The surface we were looking at was the face of a beta sheet, a patch of aliphatic and aromatic side chains with charged residues around it and a loop along one side. It belonged to small ribosomal subunit protein bS6 from Chloroflexota, and the binder covering it was a nanobody.

The target read: MRSYELVFILQPELDDTAVEGLVEKVKGWITEAGGTVSKIDRWGKRRLAYPINKRREGQYILFDMNMPPAFSNELERNLRFQEQVMRFLIVNRD

The starting nanobody read: EVQLLESGGGEVQPGGSLRLSCAASGFTLSSYYVSWYRQAPGKQREWVSIIIPDGDTNYAESVKGRFTISRDNAKNTLYLQMSSLRAEDTAVYYCARPRENSPFANIPRYVQYWGQGTLVTVKP

Predicted complex (target, then binder):
Amino acid sequence: MRSYELVFILQPELDDTAVEGLVEKVKGWITEAGGTVSKIDRWGKRRLAYPINKRREGQYILFDMNMPPAFSNELERNLRFQEQVMRFLIVNRD
Amino acid sequence: EVQLLESGGGEVQPGGSLRLSCAASGFTLSSYYVSWYRQAPGKQREWVSIIIPDGDTNYAESVKGRFTISRDNAKNTLYLQMSSLRAEDTAVYYCARPRENSPFANIPRYVQYWGQGTLVTVKP
């Protein structure tokens, strides 16, 4: 188990129910891999560093978490397949 | 050693203009997402503008249309042209480079290097 930070950007047009559903889905992947999510911060709708698919804003979510390092590639793959996830970054905090 | 050195700050009247410079050393400026930030007295540091390697730029809503970010690759220098300055623009201005190029480069927690800042004062 290692400590990670996951930050990801959701489409700005998702309502709160859709955001909550996706947050729980991503959390579920981590917990089923034997990890834990210790903190979830919702930074809300924020301006992007640059436009993505003509969008200038996105909804930012931060996870503090632990997971097996071997799972990190599968987590990235799962995030890339989610249409509502515009971008993500996994940072090793150890 | 990576260093960022801001200059060009000063006092200006409302409606005036200034150009800030940030001389970069220890890395190739045009290879990174690089930003200007500012910090007004008693406030948190806020993102102002970014330029990325392909030349695309973006701006905080409060400065859009008034500020222009640019770079001179031969001089390895970042610029912020400020016009139509207002009292609310009074702040210490910082240039910044992230740890890595990413869509998150406009967030202070992912900045690796900060300059020491240059003060801009817009007189009432």
């Amino acid at each position: 188990m290692r400590s990670y930070e996951l930050v990801f950007i959701l489409q700005p047009e998702l309502d709160d129910t859709a955001v909550e559903g996706l947050v729980e889905k991503v959390k579920g992947w981590i917990t089923e891999a034997g990890g834990t999510v210790s903190k979830i911060d919702r930074w809300g709708k924020r301006r992007l560093a640059y436009p993505i698919n003509k969008r200038r804003e996105g909804q930012y979510i931060l996870f503090d978490m632990n997971m097996p390092p071997a799972f990190s590639n599968e987590l990235e793959r799962n995030l890339r397949f989610q249409e509502q996830v515009m971008r993500f970054l996994i940072v090793n905090r150890d | 050693e990576v260093q960022l050195l801001e200059s060009g700050g000063g006092e200006v009247q409302p409606g005036g203009s200034l150009r800030l410079s940030c001389a970069a050393s220890g890395f190739t400026l045009s290879s990174y997402y690089v930003s200007w930030y500012r910090q007004a007295p008693g406030k948190q540091r806020e993102w102002v503008s970014i330029i990325i390697p392909d030349g695309d730029t973006n701006y905080a809503e409060s400065v859009k249309g008034r500020f222009t970010i640019s770079r001179d690759n031969a001089k390895n220098t970042l610029y912020l042209q400020m016009s139509s300055l207002r009292a609310e623009d009074t702040a210490v201005y910082y240039c910044a480079r992230p740890r890595e190029n990413s869509p998150f480069a406009n967030i202070p927690r992912y900045v690796q290097y900060w300059g020491q800042g240059t003060l801009v004062t817009v007189k009432p």

Numbering ran sequentially along each chain, with no antibody scheme. The binder's CDR3 lay across the sheet, over target Val7, Ile9, Trp43, Tyr60 and Leu89, and all three CDRs met the stretch from target Arg47 to Tyr50. Structures and outcomes alike were computed, not measured, with binding predicted from the modelled interface. Each trial made replacements in the best binder so far, the template.

The first trial changed Tyr59 to Asp in CDR2 and Asn106 to Trp in CDR3. Tyr59 had grazed target Arg47, while Asn106 had hydrogen-bonded to that residue's backbone and rested against target Ala49. The predicted complex was far looser than with the template. No reliable pose emerged. An indole may have been too bulky for the asparagine's place, though the aspartate could also have contributed.

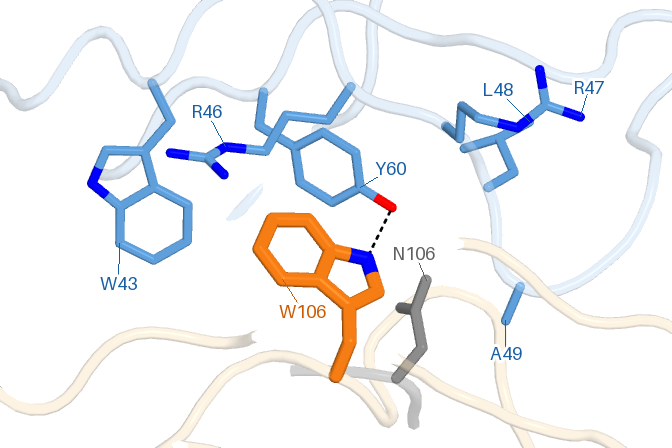
Asn106 to Trp, old side chain gray and new orange, with target residues including Arg47, Ala49 and Tyr60 in blue. Dashes in these pictures mark polar contacts in a single prediction; the text goes by what most predictions agree on, which may be fewer bonds.

The second trial changed Glu100 to Trp, Pro103 to Met and Phe104 to Tyr, all in CDR3. Glu100 had brushed target Leu89, Pro103 had lain against target Tyr50 and Arg87, and Phe104 had nestled among target Val7, Ile9, Tyr60, Arg87, Phe88 and Leu89. In silico, affinity fell sharply. The binder could not be placed with confidence, and one possible cause was a hydroxyl forced into largely hydrophobic surroundings.

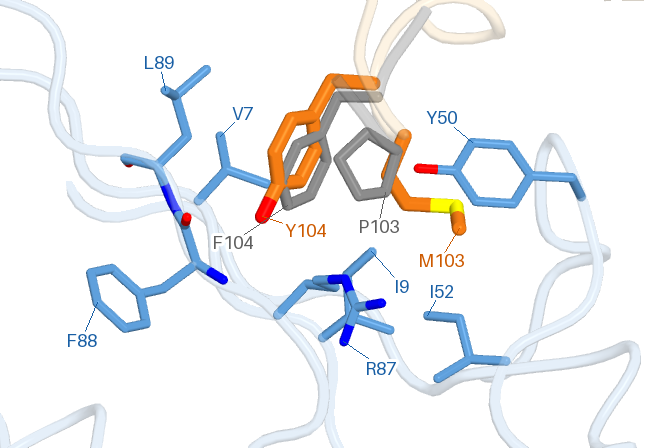
Phe104 to Tyr and Pro103 to Met, with target Val7, Ile9, Tyr50 and Arg87.

Next came Leu29 to Ile in CDR1, with Arg99 to Leu and Ser102 to Thr in CDR3. Leu29 had made no lasting contact, Arg99 had skimmed target Val91, and Ser102 had skimmed target Tyr50 and Leu89. What this did to predicted binding was essentially nothing, and the template stayed. Of the new residues only Thr102 reached the target, lightly at Leu89, while binder Tyr33 gained a hydrogen bond to target Tyr50. These positions seemed peripheral.

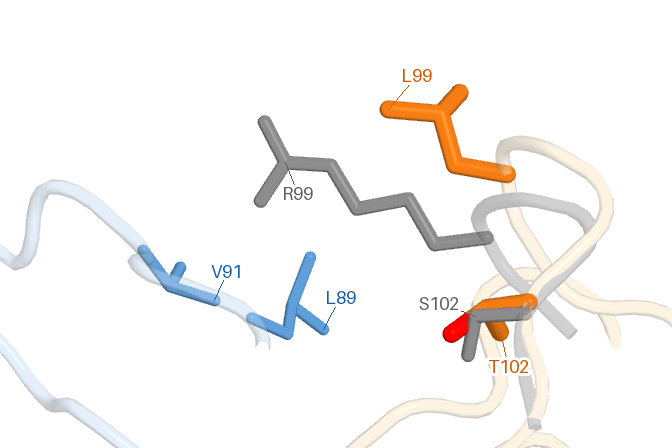
Ser102 to Thr and Arg99 to Leu, with target Leu89 and Val91.

The fourth trial changed Pro53 to Thr in CDR2 and Gln112 to Lys in CDR3, where neither residue had steadily touched the target. The pair was predicted to make the binder more potent at binding, and both entered the template. The new residues made no steady contact either, so the contacts left the gain unexplained.

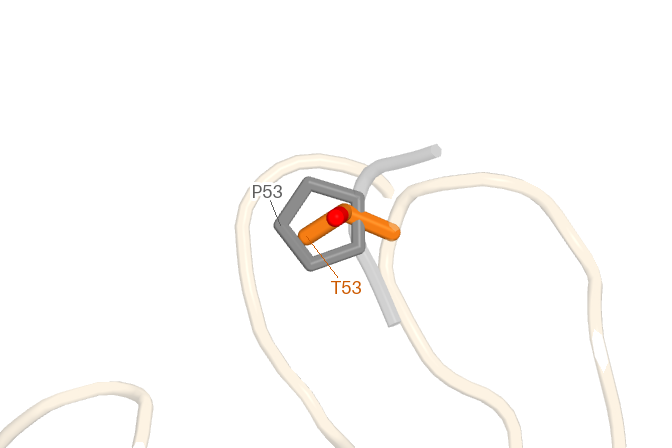
Pro53 to Thr, with no target residue near enough to draw.

The fifth trial changed Tyr33 to Thr in CDR1 and Ser102 to Gly. Tyr33 had leaned on target Tyr50, which Ser102 had just reached. The modelled complex was much looser than with the template. Thr33 lost the contact, while Gly102 still grazed that ring. Lost aromatic packing or a more flexible CDR3 could have been responsible.

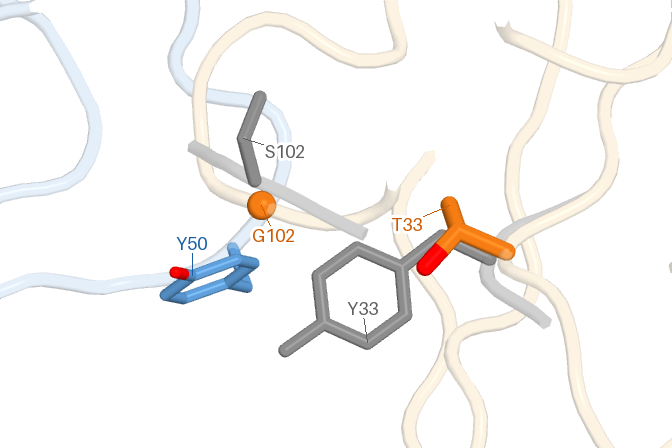
Ser102 to Gly and Tyr33 to Thr, with target Tyr50.

Then came Pro103 to Ala, Asn106 to Arg and Tyr110 to Arg in CDR3. The proline had touched target Tyr50 and Arg87, and the asparagine target Arg47 and Ala49. Tyr110 had hydrogen-bonded to target Glu5 and lain against it, Val7 and Leu89. Computed affinity went down. Ala103 kept target Tyr50, adding a backbone hydrogen bond, but lost Arg87. Arg106 preserved the bond to the target Arg47 backbone but approached the like charge of target Arg46. Arg110 touched target Leu89 and Val91, giving up Glu5 and Val7. Repulsion and lost packing were both plausible costs.

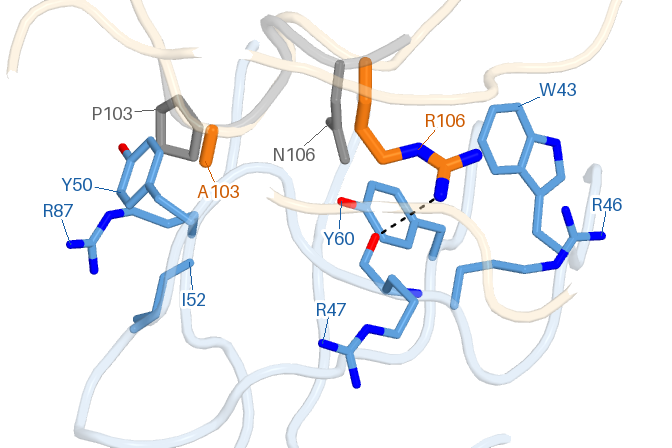
Asn106 to Arg and Pro103 to Ala, with target Arg46, Arg47, Tyr50 and Arg87.

The seventh trial paired Phe104 to Leu with Tyr110 to Arg. Both rings had covered target Val7 and Leu89, and the tyrosine had bonded to target Glu5. The effect on predicted binding was a large reduction. With no dependable structure to inspect, we could only suspect that the sheet had lost too much aromatic cover.

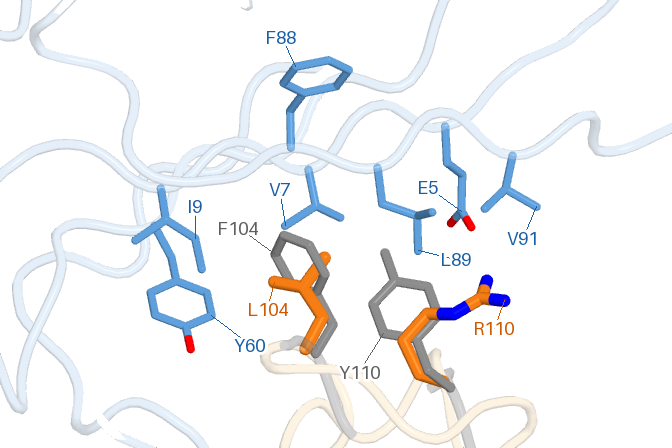
Phe104 to Leu and Tyr110 to Arg, with target Glu5, Val7, Ile9 and Leu89.

The eighth trial changed Tyr33 to Asn and Asn106 to Val. The tyrosine had met target Tyr50, and the asparagine had held the target Arg47 backbone. These replacements were expected to leave the binder far less potent at binding. Its placement became uncertain. Valine's side chain offered no hydrogen bond, a possible cost that could not be separated from the change at position 33.

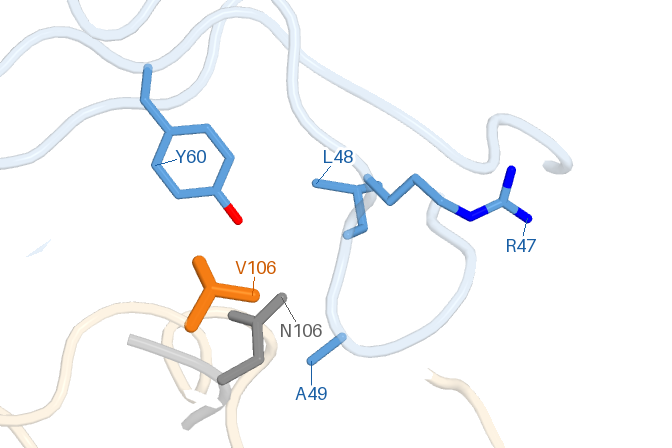
Asn106 to Val, with target Arg47, Leu48, Ala49 and Tyr60.

The ninth trial changed Pro103 to Trp and Ile107 to Val in CDR3. The proline had sat against target Tyr50 and Arg87, the isoleucine against target Trp43 and Tyr60. The complex was predicted to be far looser than with the template. No convincing pose remained. Tryptophan may have crowded one site while valine underfilled the other.

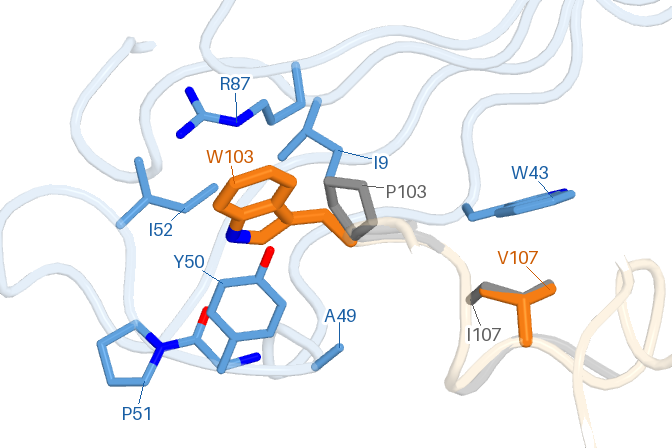
Pro103 to Trp and Ile107 to Val, with target Trp43, Tyr50 and Arg87.

The tenth trial combined Asn58 to Met in CDR2 with Asn106 to Leu and Arg109 to Lys in CDR3. The asparagines had bonded to the target backbone at Leu48 and Arg47 respectively, and Arg109 had formed a salt bridge with target Glu5 and touched target Trp43. In silico, affinity dropped steeply. The pose was unresolved, perhaps because hydrophobic side chains could not stand in for two backbone-binding amides.

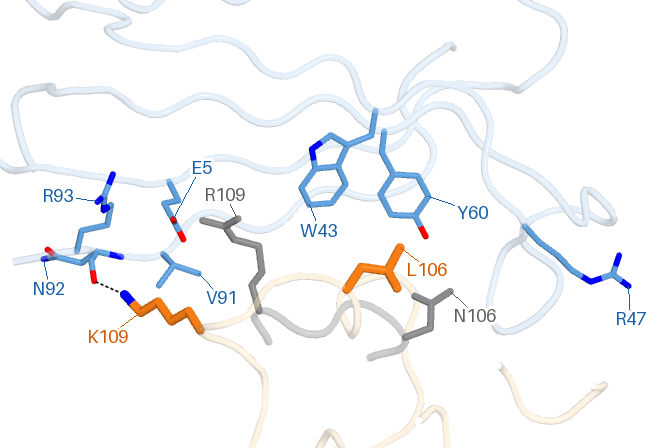
Arg109 to Lys and Asn106 to Leu, with target Glu5, Trp43 and Arg47.

Next were Tyr33 to His, Glu100 to Gly and Ser102 to Thr. Tyr33 had rested on target Tyr50, Glu100 had grazed target Leu89, and Ser102 had grazed target Tyr50. What the variant did to predicted binding was improve it, and all three joined the template. His33 both touched and hydrogen-bonded to target Tyr50, Thr102 still brushed it, and Gly100 made no lasting contact. Binder Arg99 settled on target Val91, and binder Pro103 on target Ile9 and Ile52. The new bond or a resettled CDR3 might have helped, but no replacement could be credited alone.

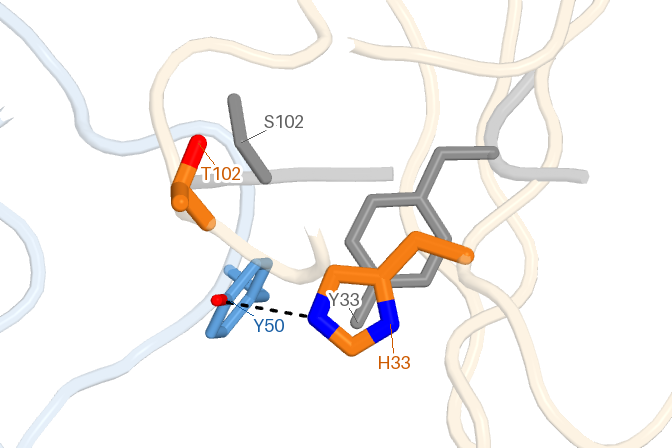
Tyr33 to His and Ser102 to Thr, with target Tyr50.

The twelfth trial changed only Val111 to Met, at a CDR3 position without steady target contact. It was predicted to render the binder more potent at binding, and it was carried forward. Met111 also stayed off the target. Elsewhere, binder Trp47 met target Arg47, and binder Asn58 recovered a bond to the target Leu48 backbone lost in the preceding trial, while binder His33 and Arg99 gave up their contacts. The benefit was presumably indirect, perhaps through the shape of the loop.

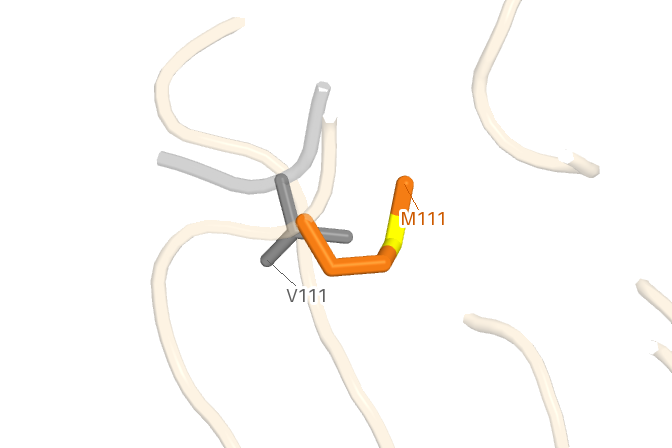
Val111 to Met, with no target residue near enough to draw.

The thirteenth trial changed the binder's Ile52 to Thr in CDR2, Phe104 to Ile and Asn106 to Asp. On the target, these had touched Tyr50, the hydrophobic patch and the Arg47 backbone respectively. The computed complex was much looser than with the template. No trustworthy pose appeared. Smaller side chains may have weakened the packing, and aspartate lacked the amide's ability to donate a hydrogen bond.

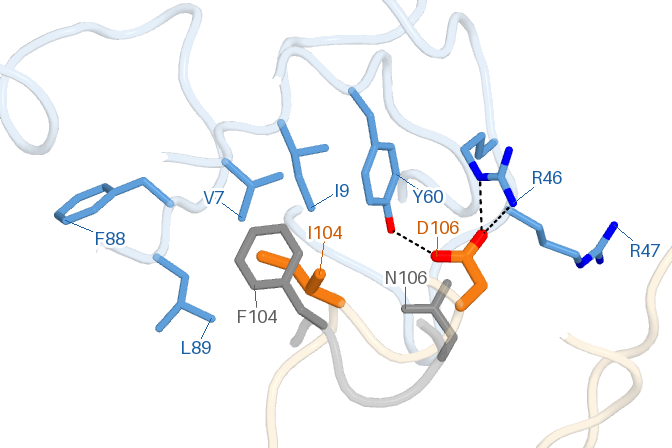
Phe104 to Ile and Asn106 to Asp, with target Val7, Ile9, Arg47 and Tyr60.

Then came Thr102 to Ser, Pro103 to Thr and Phe104 to Leu. Thr102 had skimmed target Tyr50 and Leu89, Pro103 had met target Tyr50 and Arg87, and Phe104 had covered the patch around target Val7 and Ile9. Modelled affinity fell a long way. The binder found no assured position, possibly for want of the proline's rigidity, the phenyl ring's breadth, or both.

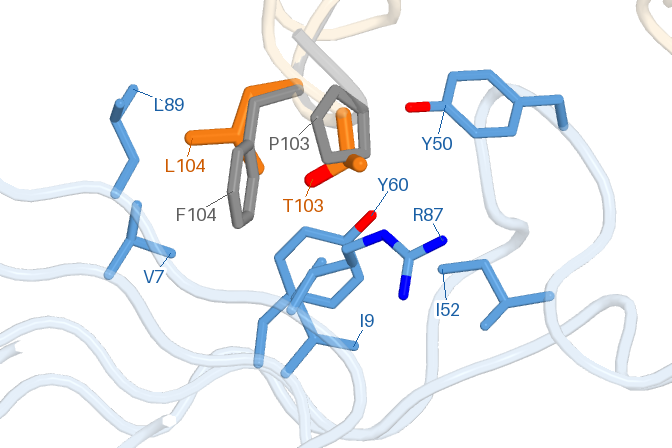
Phe104 to Leu and Pro103 to Thr, with target Val7, Ile9, Tyr50 and Arg87.

The fifteenth trial changed the binder's Ile52 to Leu, Asn58 to Pro and Tyr110 to His. Ile52 had touched target Tyr50, Asn58 had bonded to the target backbone at Leu48 and Ala49, and Tyr110 had bonded to target Glu5 while covering Val7, Leu89 and Val91. The predicted effect was to reduce binding greatly. No new contacts could be read reliably. Proline may have distorted CDR2, and histidine may have covered too little of the sheet.

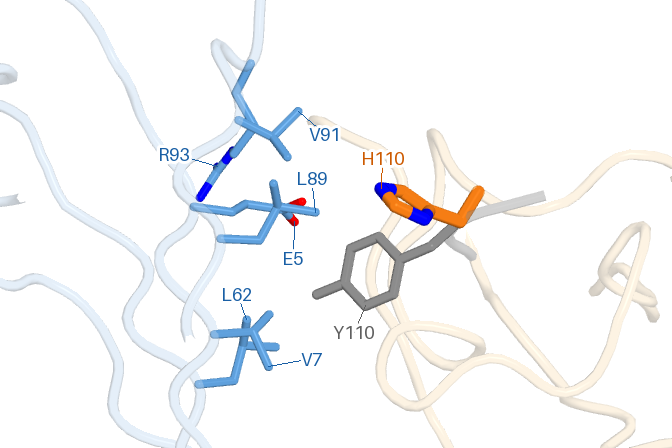
Tyr110 to His, with target Glu5, Val7, Leu89 and Val91.

The sixteenth trial made a single replacement, Ile107 to Gly, where the isoleucine had lain against target Trp43 and Tyr60. The binder was expected to be far less potent at binding than the template. It no longer had a credible pose. Removing the side chain probably left those aromatic rings uncovered, and may also have slackened CDR3.

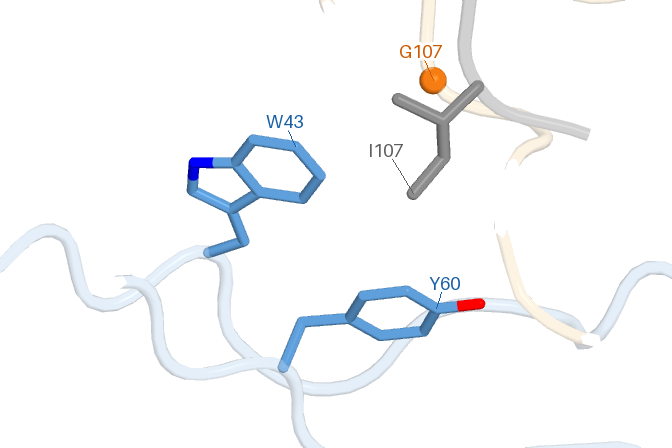
Ile107 to Gly, with target Trp43 and Tyr60.

The seventeenth trial changed Asn106 to Met alone. The asparagine had bonded to the target Arg47 backbone and touched target Ala49. The predicted complex was far looser than with the template. Met106 lay against target Leu48 and Ala49, but the hydrogen bond was gone, as was the contact of binder Trp47 with target Arg47. Packing apparently could not replace that bond, which fitted the milder loss in the arginine variant that had kept it.

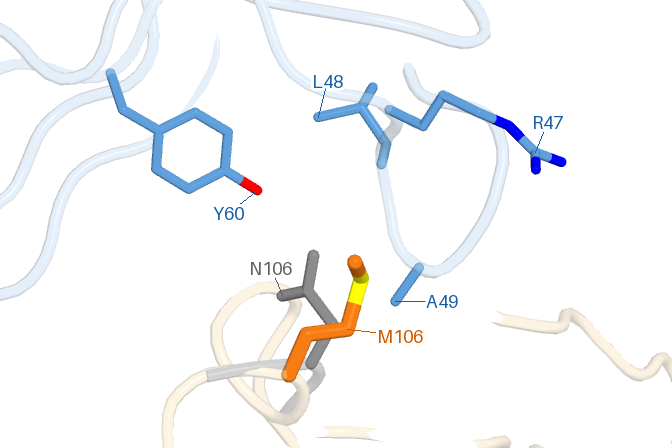
Asn106 to Met, with target Arg47, Leu48, Ala49 and Tyr60.

The eighteenth trial changed Tyr110 to Phe. The tyrosine had bonded to target Glu5 and rested on it, Val7, Leu89 and Val91. In silico, the replacement lowered affinity. Phe110 kept the three hydrophobic partners but lost target Glu5, and a new salt bridge from binder Arg109 to target Asp64 did not compensate. The hydroxyl therefore seemed to matter in its own right.

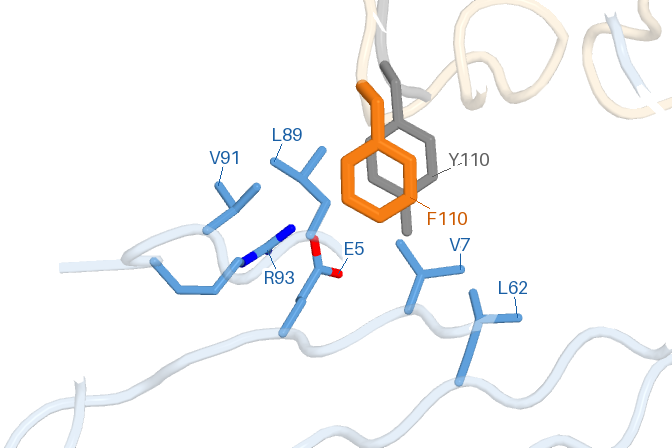
Tyr110 to Phe, with target Glu5, Val7, Leu89 and Val91.

The best design was thus the template from the twelfth trial, carrying Tyr33 to His, Pro53 to Thr, Glu100 to Gly, Ser102 to Thr, Val111 to Met and Gln112 to Lys. It had a confidently modelled interface and was predicted to bind far better than the starting nanobody.

Its sequence read: EVQLLESGGGEVQPGGSLRLSCAASGFTLSSYHVSWYRQAPGKQREWVSIIITDGDTNYAESVKGRFTISRDNAKNTLYLQMSSLRAEDTAVYYCARPRGNTPFANIPRYMKYWGQGTLVTVKP

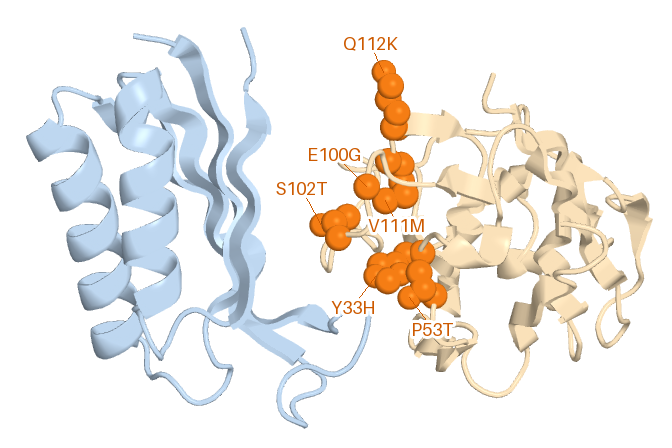
The whole final complex, target pale blue and binder pale orange, with side chains that differ from the start as orange spheres.

So what did this target want? The predictions favored a CDR3 with phenylalanine at 104 on the hydrophobic patch, isoleucine at 107 against target Trp43 and Tyr60, and compact proline at 103 beside target Tyr50. They also favored specific polar partners: asparagines at 106 and, in CDR2, 58 for the target backbone, with tyrosine at 110 and arginine at 109 for target Glu5. Single replacements supported the preferences at 106, 107 and 110, whereas the others rested on contacts and combined changes.

The things to avoid, by these predictions, were trading the amide at 106 for a hydrophobic group, stripping the side chain from 107, removing the hydroxyl at 110, and probably disturbing 103 or 104. The predicted gains all came from replacements around that core, with the core residues themselves left in place.